Client: The target is the TRAP-T-associated universal stress protein TeaD from Candidatus Avacidaminococcus intestinavium: MLNRILVSIDGSPLSFKALDFAMGLGKACGSEIMVLHVAVPFDLSKLHSYEMEKLDDDIYEKIKKKATSKEELTEDEKAKAEAGALEVAKKKATEAGYKTILFKEVIDNEPAKTIVKQASILMADAIVMGTSGLGLMSAALLGSVSGKVVSSAPCPVIIVR

The starting minibinder is: SLEEEIKELVKEIKKYDKEIIFVSVKGLSVEAGDDSSTEKKKNPPTEKHLEQIIEILKPILKMYEQ

Co-folded model of the target and the binder:
């Protein structure tokens, strides 16, 4: 029996399809669900000096500008951030009437490793996720995150297409 | 056999959902919507792995039968 299900989302339509699937499965089984969003930060501090030498000046300035501009959000940008991946997931859970569901955001630049770690901490009986994330390949191929999760998960992985 | 049970579960699930769903356990994958597309297996599946797949496919079928 599936008692605890971890759902990984990234804000893509396919990740929300995976959430819908997980909620359907959880209702059938009486499962607790944790919805995990691993937010991958753009972190300029992780660029070492010799790696900066590999970037041309225009690319470096774009990266620096994006990192800096995120600290001073407009009201429109704040509203869009409030409607982020977890806010959509919370709305979907409310609309589905799903009560035994928790939401967690972890900021990390290694999303597959974080998903596997959180599944272990939760003692998840299954991980549910989409085949690909934002701006990726056809649904017939595993994305890099889902592929790494499949290869290293401590429990079964259900991949939704 | 366990493999025959998996094929029957996939066949039943396919009646409800023609979309392909992968179930993966320790590098063994099964497409819930298509039993003919089981990935190439370099290592034979263990009985434990097959049981784990069955333990996932049964609740999926139950979900659709409700």
């Amino acid at each position: 029996m599936l008692n605890r299900i971890l759902v990984s989302i990234d804000g893509s339509p396919l990740s929300f399809k995976a959430l819908d699937f997980a909620m359907g499965l959880g209702k059938a089984c009486g499962s607790e669900i944790m919805v995990l969003h691993v937010a991958v930060p753009f972190d300029l501090s992780k660029l070492h000096s010799y790696e900066m030498e590999k970037l041309d000046d225009d690319i470096y300035e774009k990266i620096k500008k994006k990192a800096t501009s995120k600290e001073e959000l407009t009201e429109d940008e704040k509203a869009k951030a409030e409607a982020g991946a977890l806010e959509v997931a919370k709305k979907k859970a409310t609309e589905a009437g799903y009560k035994t569901i928790l939401f967690k955001e972890v900021i990390d630049n290694e999303p597959a490793k974080t998903i596997v770690k959180q599944a272990s901490i939760l003692m998840a009986d299954a991980i549910v996720m989409g085949t690909s994330g934002l701006g990726l390949m056809s649904a017939a191929l595993l994305g890099s995150v889902s592929g790494k999760v499949v290869s290293s998960a401590p429990c079964p992985v259900i991949i939704v297409r | 056999s366990l493999e025959e049970e998996i094929k029957e579960l996939v066949k039943e699930i396919k009646k409800y959902d023609k979309e392909i769903i992968f179930v993966s356990v320790k590098g063994l994958s099964v497409e819930a919507g298509d039993d003919s597309s089981t990935e190439k297996k370099k290592n034979p599946p263990t009985e434990k792995h097959l049981e784990q797949i069955i333990e996932i496919l049964k609740p999926i079928l139950k979900m659709y039968e409700q």

Where do they meet?

Consultant: Binder strand 1 pairs with the target's strand at Val157 to Val160, near its terminal Arg161. Binder helix 2 covers a hydrophobic patch including target Leu2, Phe21, Leu25 and Ala28. Every structure and outcome here is computed, not measured. Each candidate puts substitutions into the parent, the best binder so far.

Client: How does p.Glu31Lys/p.Ile56Pro/p.Met63Ala fare?

Consultant: It is strongly disfavored by the calculation, with no reliable binding mode. Lysine may repel target Arg161, formerly Glu31's salt-bridge partner, proline may distort helix 2, and alanine removes most of a side chain covering the patch. Their effects cannot be separated.

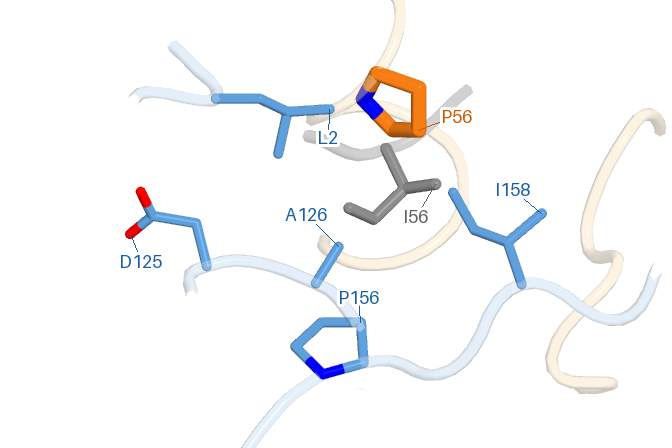
p.Ile56Pro overlaid on the parent's pose near target Leu2, Pro156 and Ile158, with the old side chain gray, the new orange and target residues blue. These views use one predicted model apiece and draw its polar contacts as dashes; the text counts only contacts that most of the models share.

Client: And p.Ile56Leu/p.Pro59Glu/p.Ile60Ser?

Consultant: The calculation heavily disfavors it, and its placement is uncertain. In the parent, these helix residues cover target Leu2, Phe21, Leu25, Cys29, Pro156 and Ile158. Glutamate and serine probably suit that greasy surface poorly.

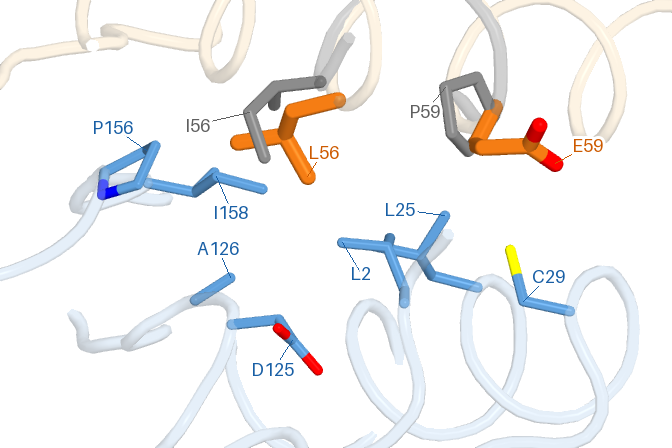
p.Ile56Leu/p.Pro59Glu near target Leu2, Cys29 and Ile158.

Client: What about p.Glu31Asn/p.Ile56Thr?

Consultant: It comes out level, so the parent stays. Asn31, in strand 2, gives up the salt bridge to target Arg161. Thr56, branched like isoleucine but smaller, loses target Leu2 while keeping Pro156 and Ile158. Neither lost contact appears essential.

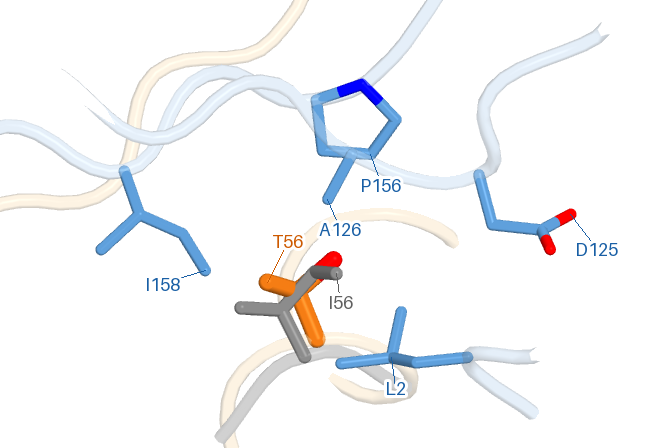
p.Ile56Thr beside target Leu2, Pro156 and Ile158.

Client: What does p.Ile21Leu/p.Met63Tyr do?

Consultant: This pair is disfavored. On strand 1, Leu21 loses isoleucine's contact with target Phe21, while Tyr63 keeps methionine's patch contacts except Ala28. Binder Glu19 also trades its salt bridge with target Lys17 for a backbone hydrogen bond to Arg161. Looser packing may be the cost.

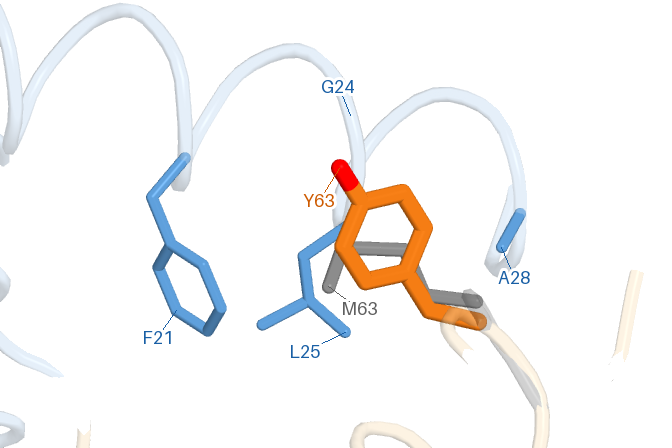
p.Met63Tyr beside target Phe21, Gly24, Leu25 and Ala28.

Client: How about p.Glu19Lys/p.Val23Phe?

Consultant: The calculation disfavors it. Phe23 reaches target Ile158, where valine only grazed Val157, but binder Pro59 loses target Leu2. Reversing the charge at loop position 19 removes the bridge to target Lys17 and may be unwelcome near Arg161.

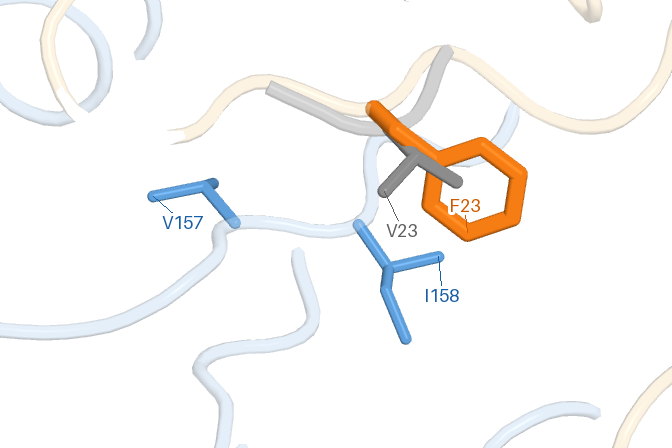
p.Val23Phe near target Val157 and Ile158.

Client: And p.Met63Asn/p.Tyr64Phe?

Consultant: It is sharply disfavored, without a dependable predicted complex. Binder Tyr64 only brushed target Phe21, whereas Met63 spanned Phe21 to Ala28. Short, polar asparagine is therefore the likelier cause, though it is not isolated.

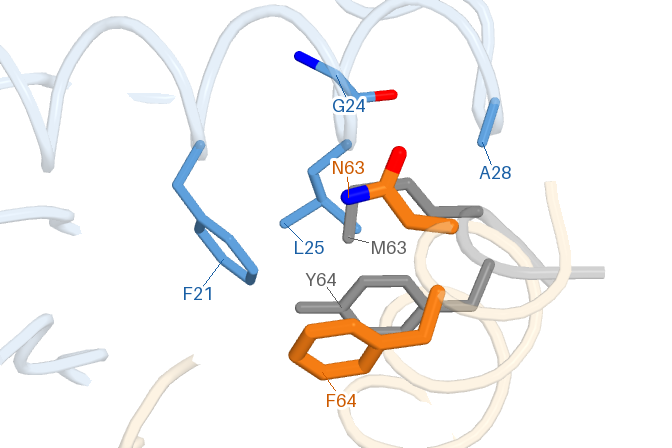
p.Met63Asn/p.Tyr64Phe near target Phe21, Leu25 and Ala28.

Client: What happens with p.Lys62Glu/p.Tyr64Trp?

Consultant: These substitutions are disfavored. The larger Trp64 settles against target Phe21, but Glu62 cannot donate lysine's hydrogen bond to the backbone of target Ala28. Contacts with target Lys17 and Leu2 also go, and gains elsewhere apparently fail to compensate.

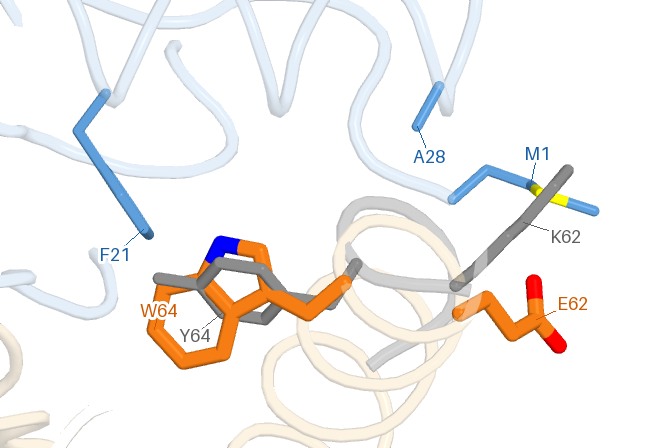
p.Lys62Glu/p.Tyr64Trp near target Phe21 and Ala28.

Client: And p.Ile21Met/p.Val25Ile?

Consultant: Disfavored by the calculation. Both strand residues keep their target partners, Met21 with Phe21 and Ile25 with Pro156. Contacts shift around binder Glu19 and Ile20, including loss of the bridge to target Lys17, but they give no clear explanation.

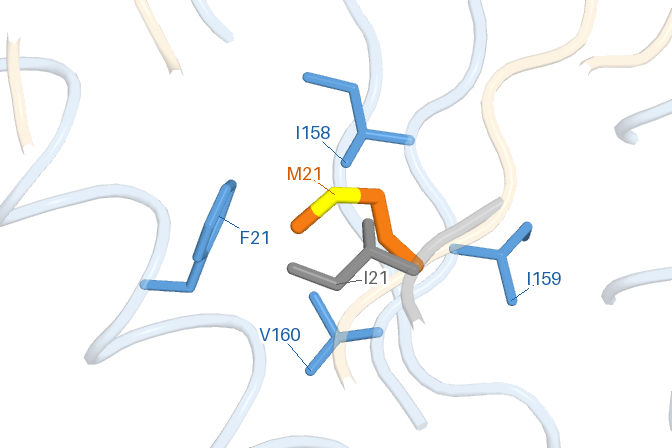
p.Ile21Met near target Phe21, Ile158 and Val160.

Client: Where does p.Ile20Ala/p.Phe22Asn land?

Consultant: The calculation is indifferent, and the parent remains. In the loop, Ala20 still touches target Arg161 and adds a backbone hydrogen bond to it. Asn22 loses phenylalanine's packing against target Ile159 but keeps the backbone bond. Main-chain pairing may matter more here than side-chain bulk.

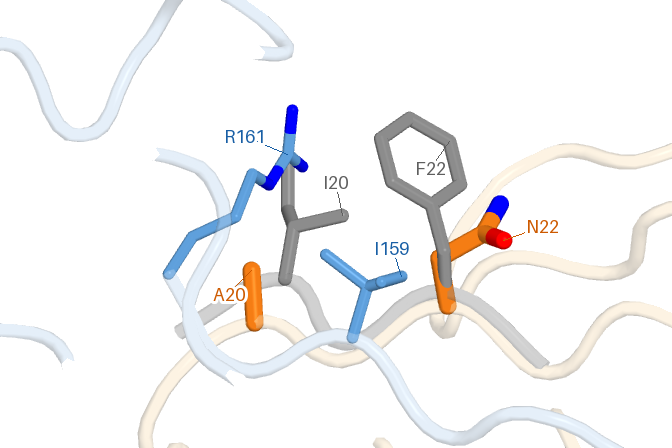
p.Ile20Ala/p.Phe22Asn beside target Ile159 and Arg161.

Client: What of p.Ile56Asn/p.Met63Gln?

Consultant: It is strongly disfavored, and no trustworthy pose emerges. Two hydrophobic helix residues become polar amides, one formerly against target Pro156 and Ile158, the other against Phe21 and Leu25. Burying amides without hydrogen-bond partners is probably costly.

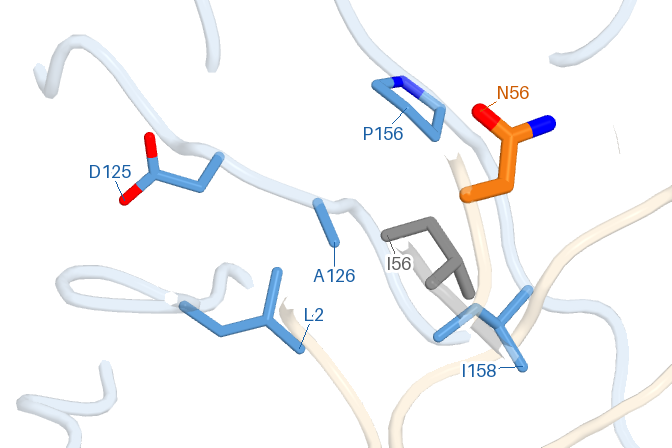
p.Ile56Asn overlaid on the parent's pose near target Leu2, Pro156 and Ile158.

Client: And p.Ile21Glu/p.Ser24Gly/p.Gln66Glu?

Consultant: The calculation disfavors this by a wide margin. Glu21 leaves target Phe21, bridges to Arg161 and takes over binder Phe22's backbone bond to target Ile159, suggesting that the strand slips out of register. Flexible Gly24 loses serine's hold on target Val150 and Val157. Terminal Glu66 loses only a faint contact.

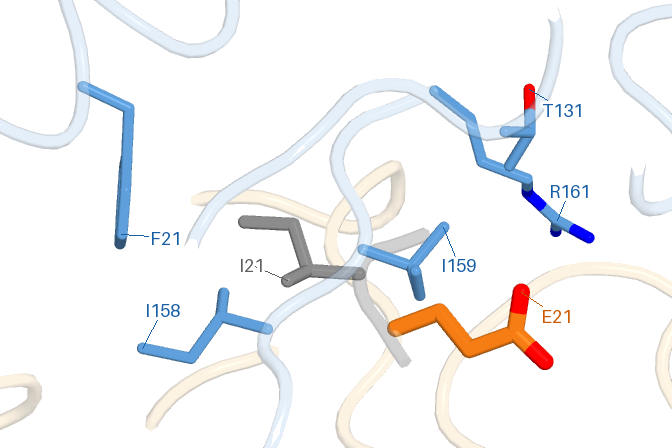
p.Ile21Glu near target Phe21, Ile159 and Arg161.

Client: How does p.Ile20Asp/p.Glu31Tyr do?

Consultant: It is favored by the calculation and becomes the parent. Where isoleucine merely rested against target Arg161, Asp20 adds a salt bridge and a backbone hydrogen bond. Tyr31 gives up its predecessor's bridge and has no persistent contact. Moving the negative charge next to the paired strand plausibly secures its end, although neither substitution is isolated.

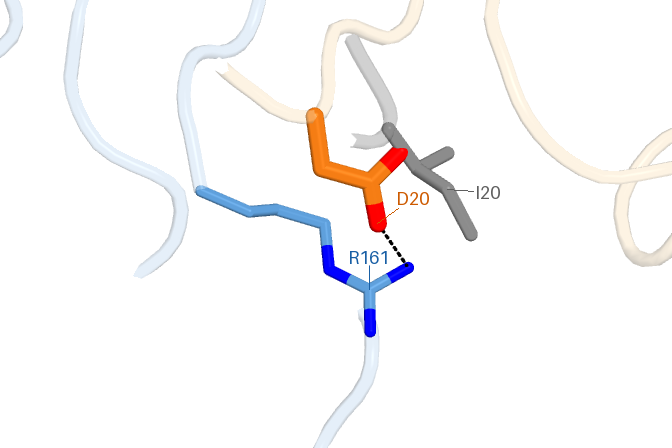
p.Ile20Asp beside target Arg161.

Client: And p.Glu55Tyr/p.Lys62Tyr?

Consultant: It makes no appreciable difference and is not kept. Both helix positions only skim the target in the parent. Tyr55 now lies against target Met1 and Leu2, hydrogen-bonding to the Met1 backbone, and Tyr62 meets Ala28. Extra contact at the rim seems to add little.

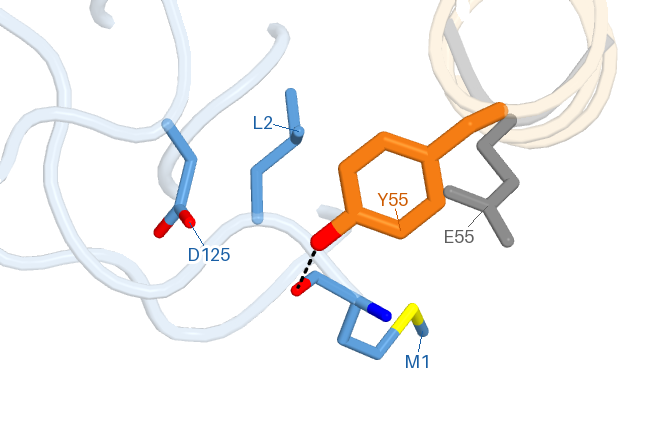
p.Glu55Tyr near target Met1 and Leu2.

Client: What about p.Glu19Leu/p.Phe22Leu/p.Pro59Val?

Consultant: This candidate is disfavored. Leu19 loses target Val160, Leu22 adds Leu142 while keeping Ile159, and Val59 retains proline's partners. Binder Asp20, though unchanged, loses its salt bridge to target Arg161, which may explain the decline.

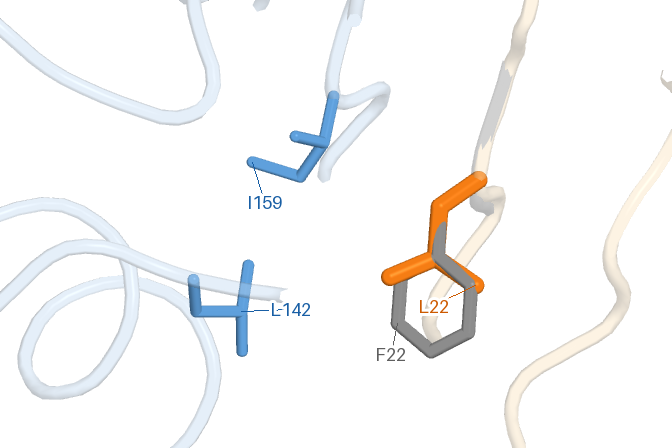
p.Phe22Leu beside target Leu142 and Ile159.

Client: And p.Ile21Gln/p.Ile60Leu?

Consultant: It is heavily disfavored, with no credible docking arrangement. Both isoleucines pressed on target Phe21, one from the strand and one from the helix. Polar glutamine probably suits that ring poorly, though leucine's different shape may contribute.

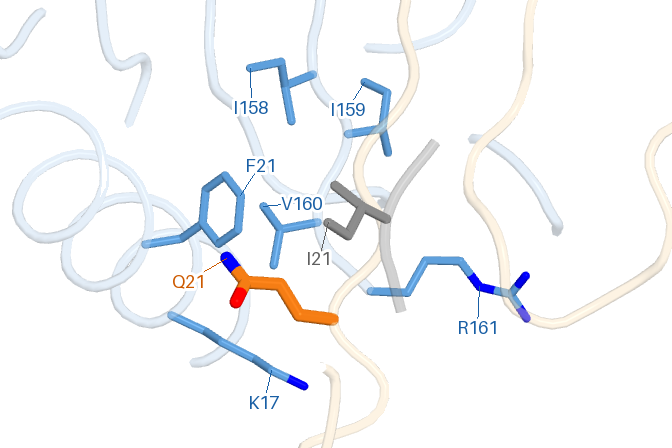
p.Ile21Gln overlaid on the parent's pose near target Phe21, Ile158 and Val160.

Client: How about p.Val23Met/p.Val25Ile?

Consultant: The calculation disfavors the pair. Met23 leans on target Ile158, which valine hardly reached, and Ile25 keeps Pro156. The contacts do not explain this, but each candidate enlarging either strand valine is disfavored, hinting at limited room.

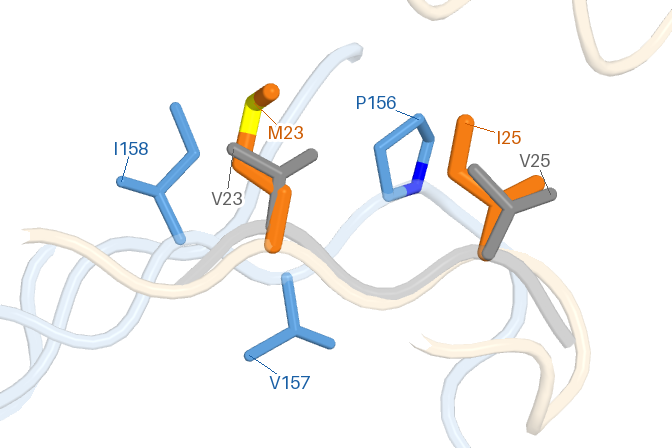
p.Val23Met/p.Val25Ile along target Pro156, Val157 and Ile158.

Client: And p.Ile21Leu/p.Ala32Ile?

Consultant: This one is favored and carries forward as the parent. Leu21 keeps target Phe21 and adds Val160, while loop position 32 has no lasting contact before or after. Better hydrophobic fit may help, but Leu21 was disfavored alongside Tyr63 in the starting binder, so context seems to matter.

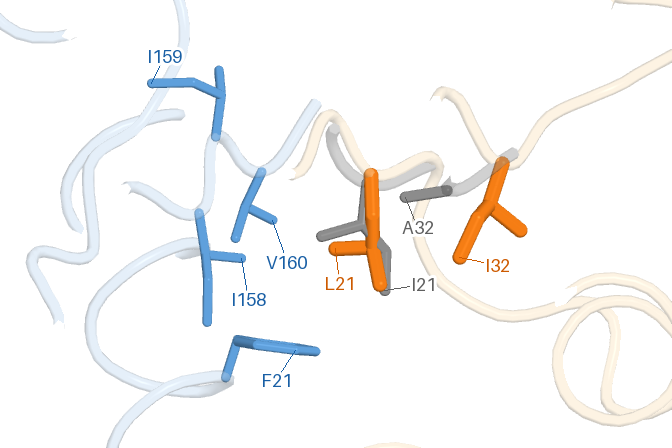
p.Ile21Leu/p.Ala32Ile with target Phe21, Ile158 and Val160.

Client: What does p.Gly33Tyr/p.Ile56Thr/p.Met63Tyr give?

Consultant: The calculation favors it, making it the parent. Tyr63 covers target Phe21, Gly24 and Leu25 and reaches Ala28, which methionine missed in the previous parent. Its flat ring may suit the space over glycine. Thr56 again sheds target Leu2, and loop residue Tyr33 makes no stable contact. Binder Lys26 gains a hydrogen bond to the backbone of target Ala153. No single substitution can take the credit.

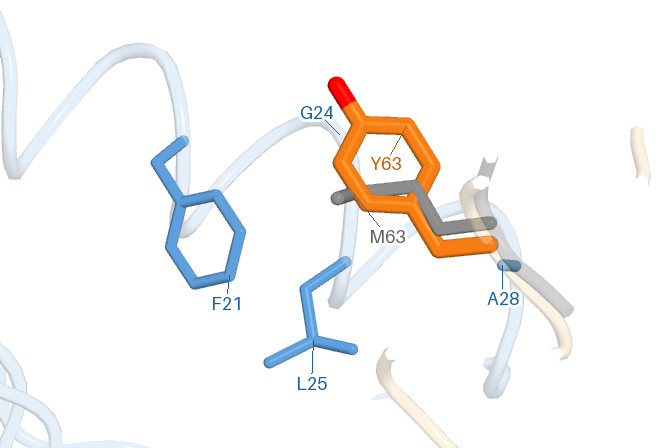
p.Met63Tyr against target Phe21, Gly24, Leu25 and Ala28.

Client: Which design is best overall?

Consultant: That one, with a confident predicted interface, is strongly favored over the start. It carries p.Ile20Asp/p.Ile21Leu/p.Glu31Tyr/p.Ala32Ile/p.Gly33Tyr/p.Ile56Thr/p.Met63Tyr: SLEEEIKELVKEIKKYDKEDLFVSVKGLSVYIYDDSSTEKKKNPPTEKHLEQIIETLKPILKYYEQ

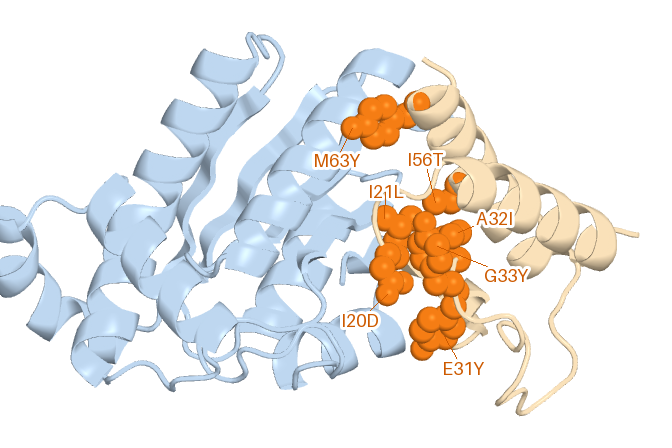
The final complex, with the target pale blue, the binder pale orange and side chains differing from the start as orange spheres.

Client: So what does this target want from a binder?

Consultant: The predictions favor a strand held in register, with binder residues 22 and 24 making backbone bonds to target Ile159 and Val157. They favor an acidic residue at binder position 20 for target Arg161, leucine or isoleucine at 21 against target Phe21, and compact valines at 23 and 25. On the binder's helix, the favored pattern is threonine or isoleucine at 56, nonpolar residues at 59 and 60, and methionine or tyrosine at 63.

Although the evidence comes from combined substitutions, the predictions argue against polar side chains at binder positions 21 and 60, small or amide ones at 63, proline or asparagine at 56, and glycine at 24. Added bulk at the rim brings no predicted advantage.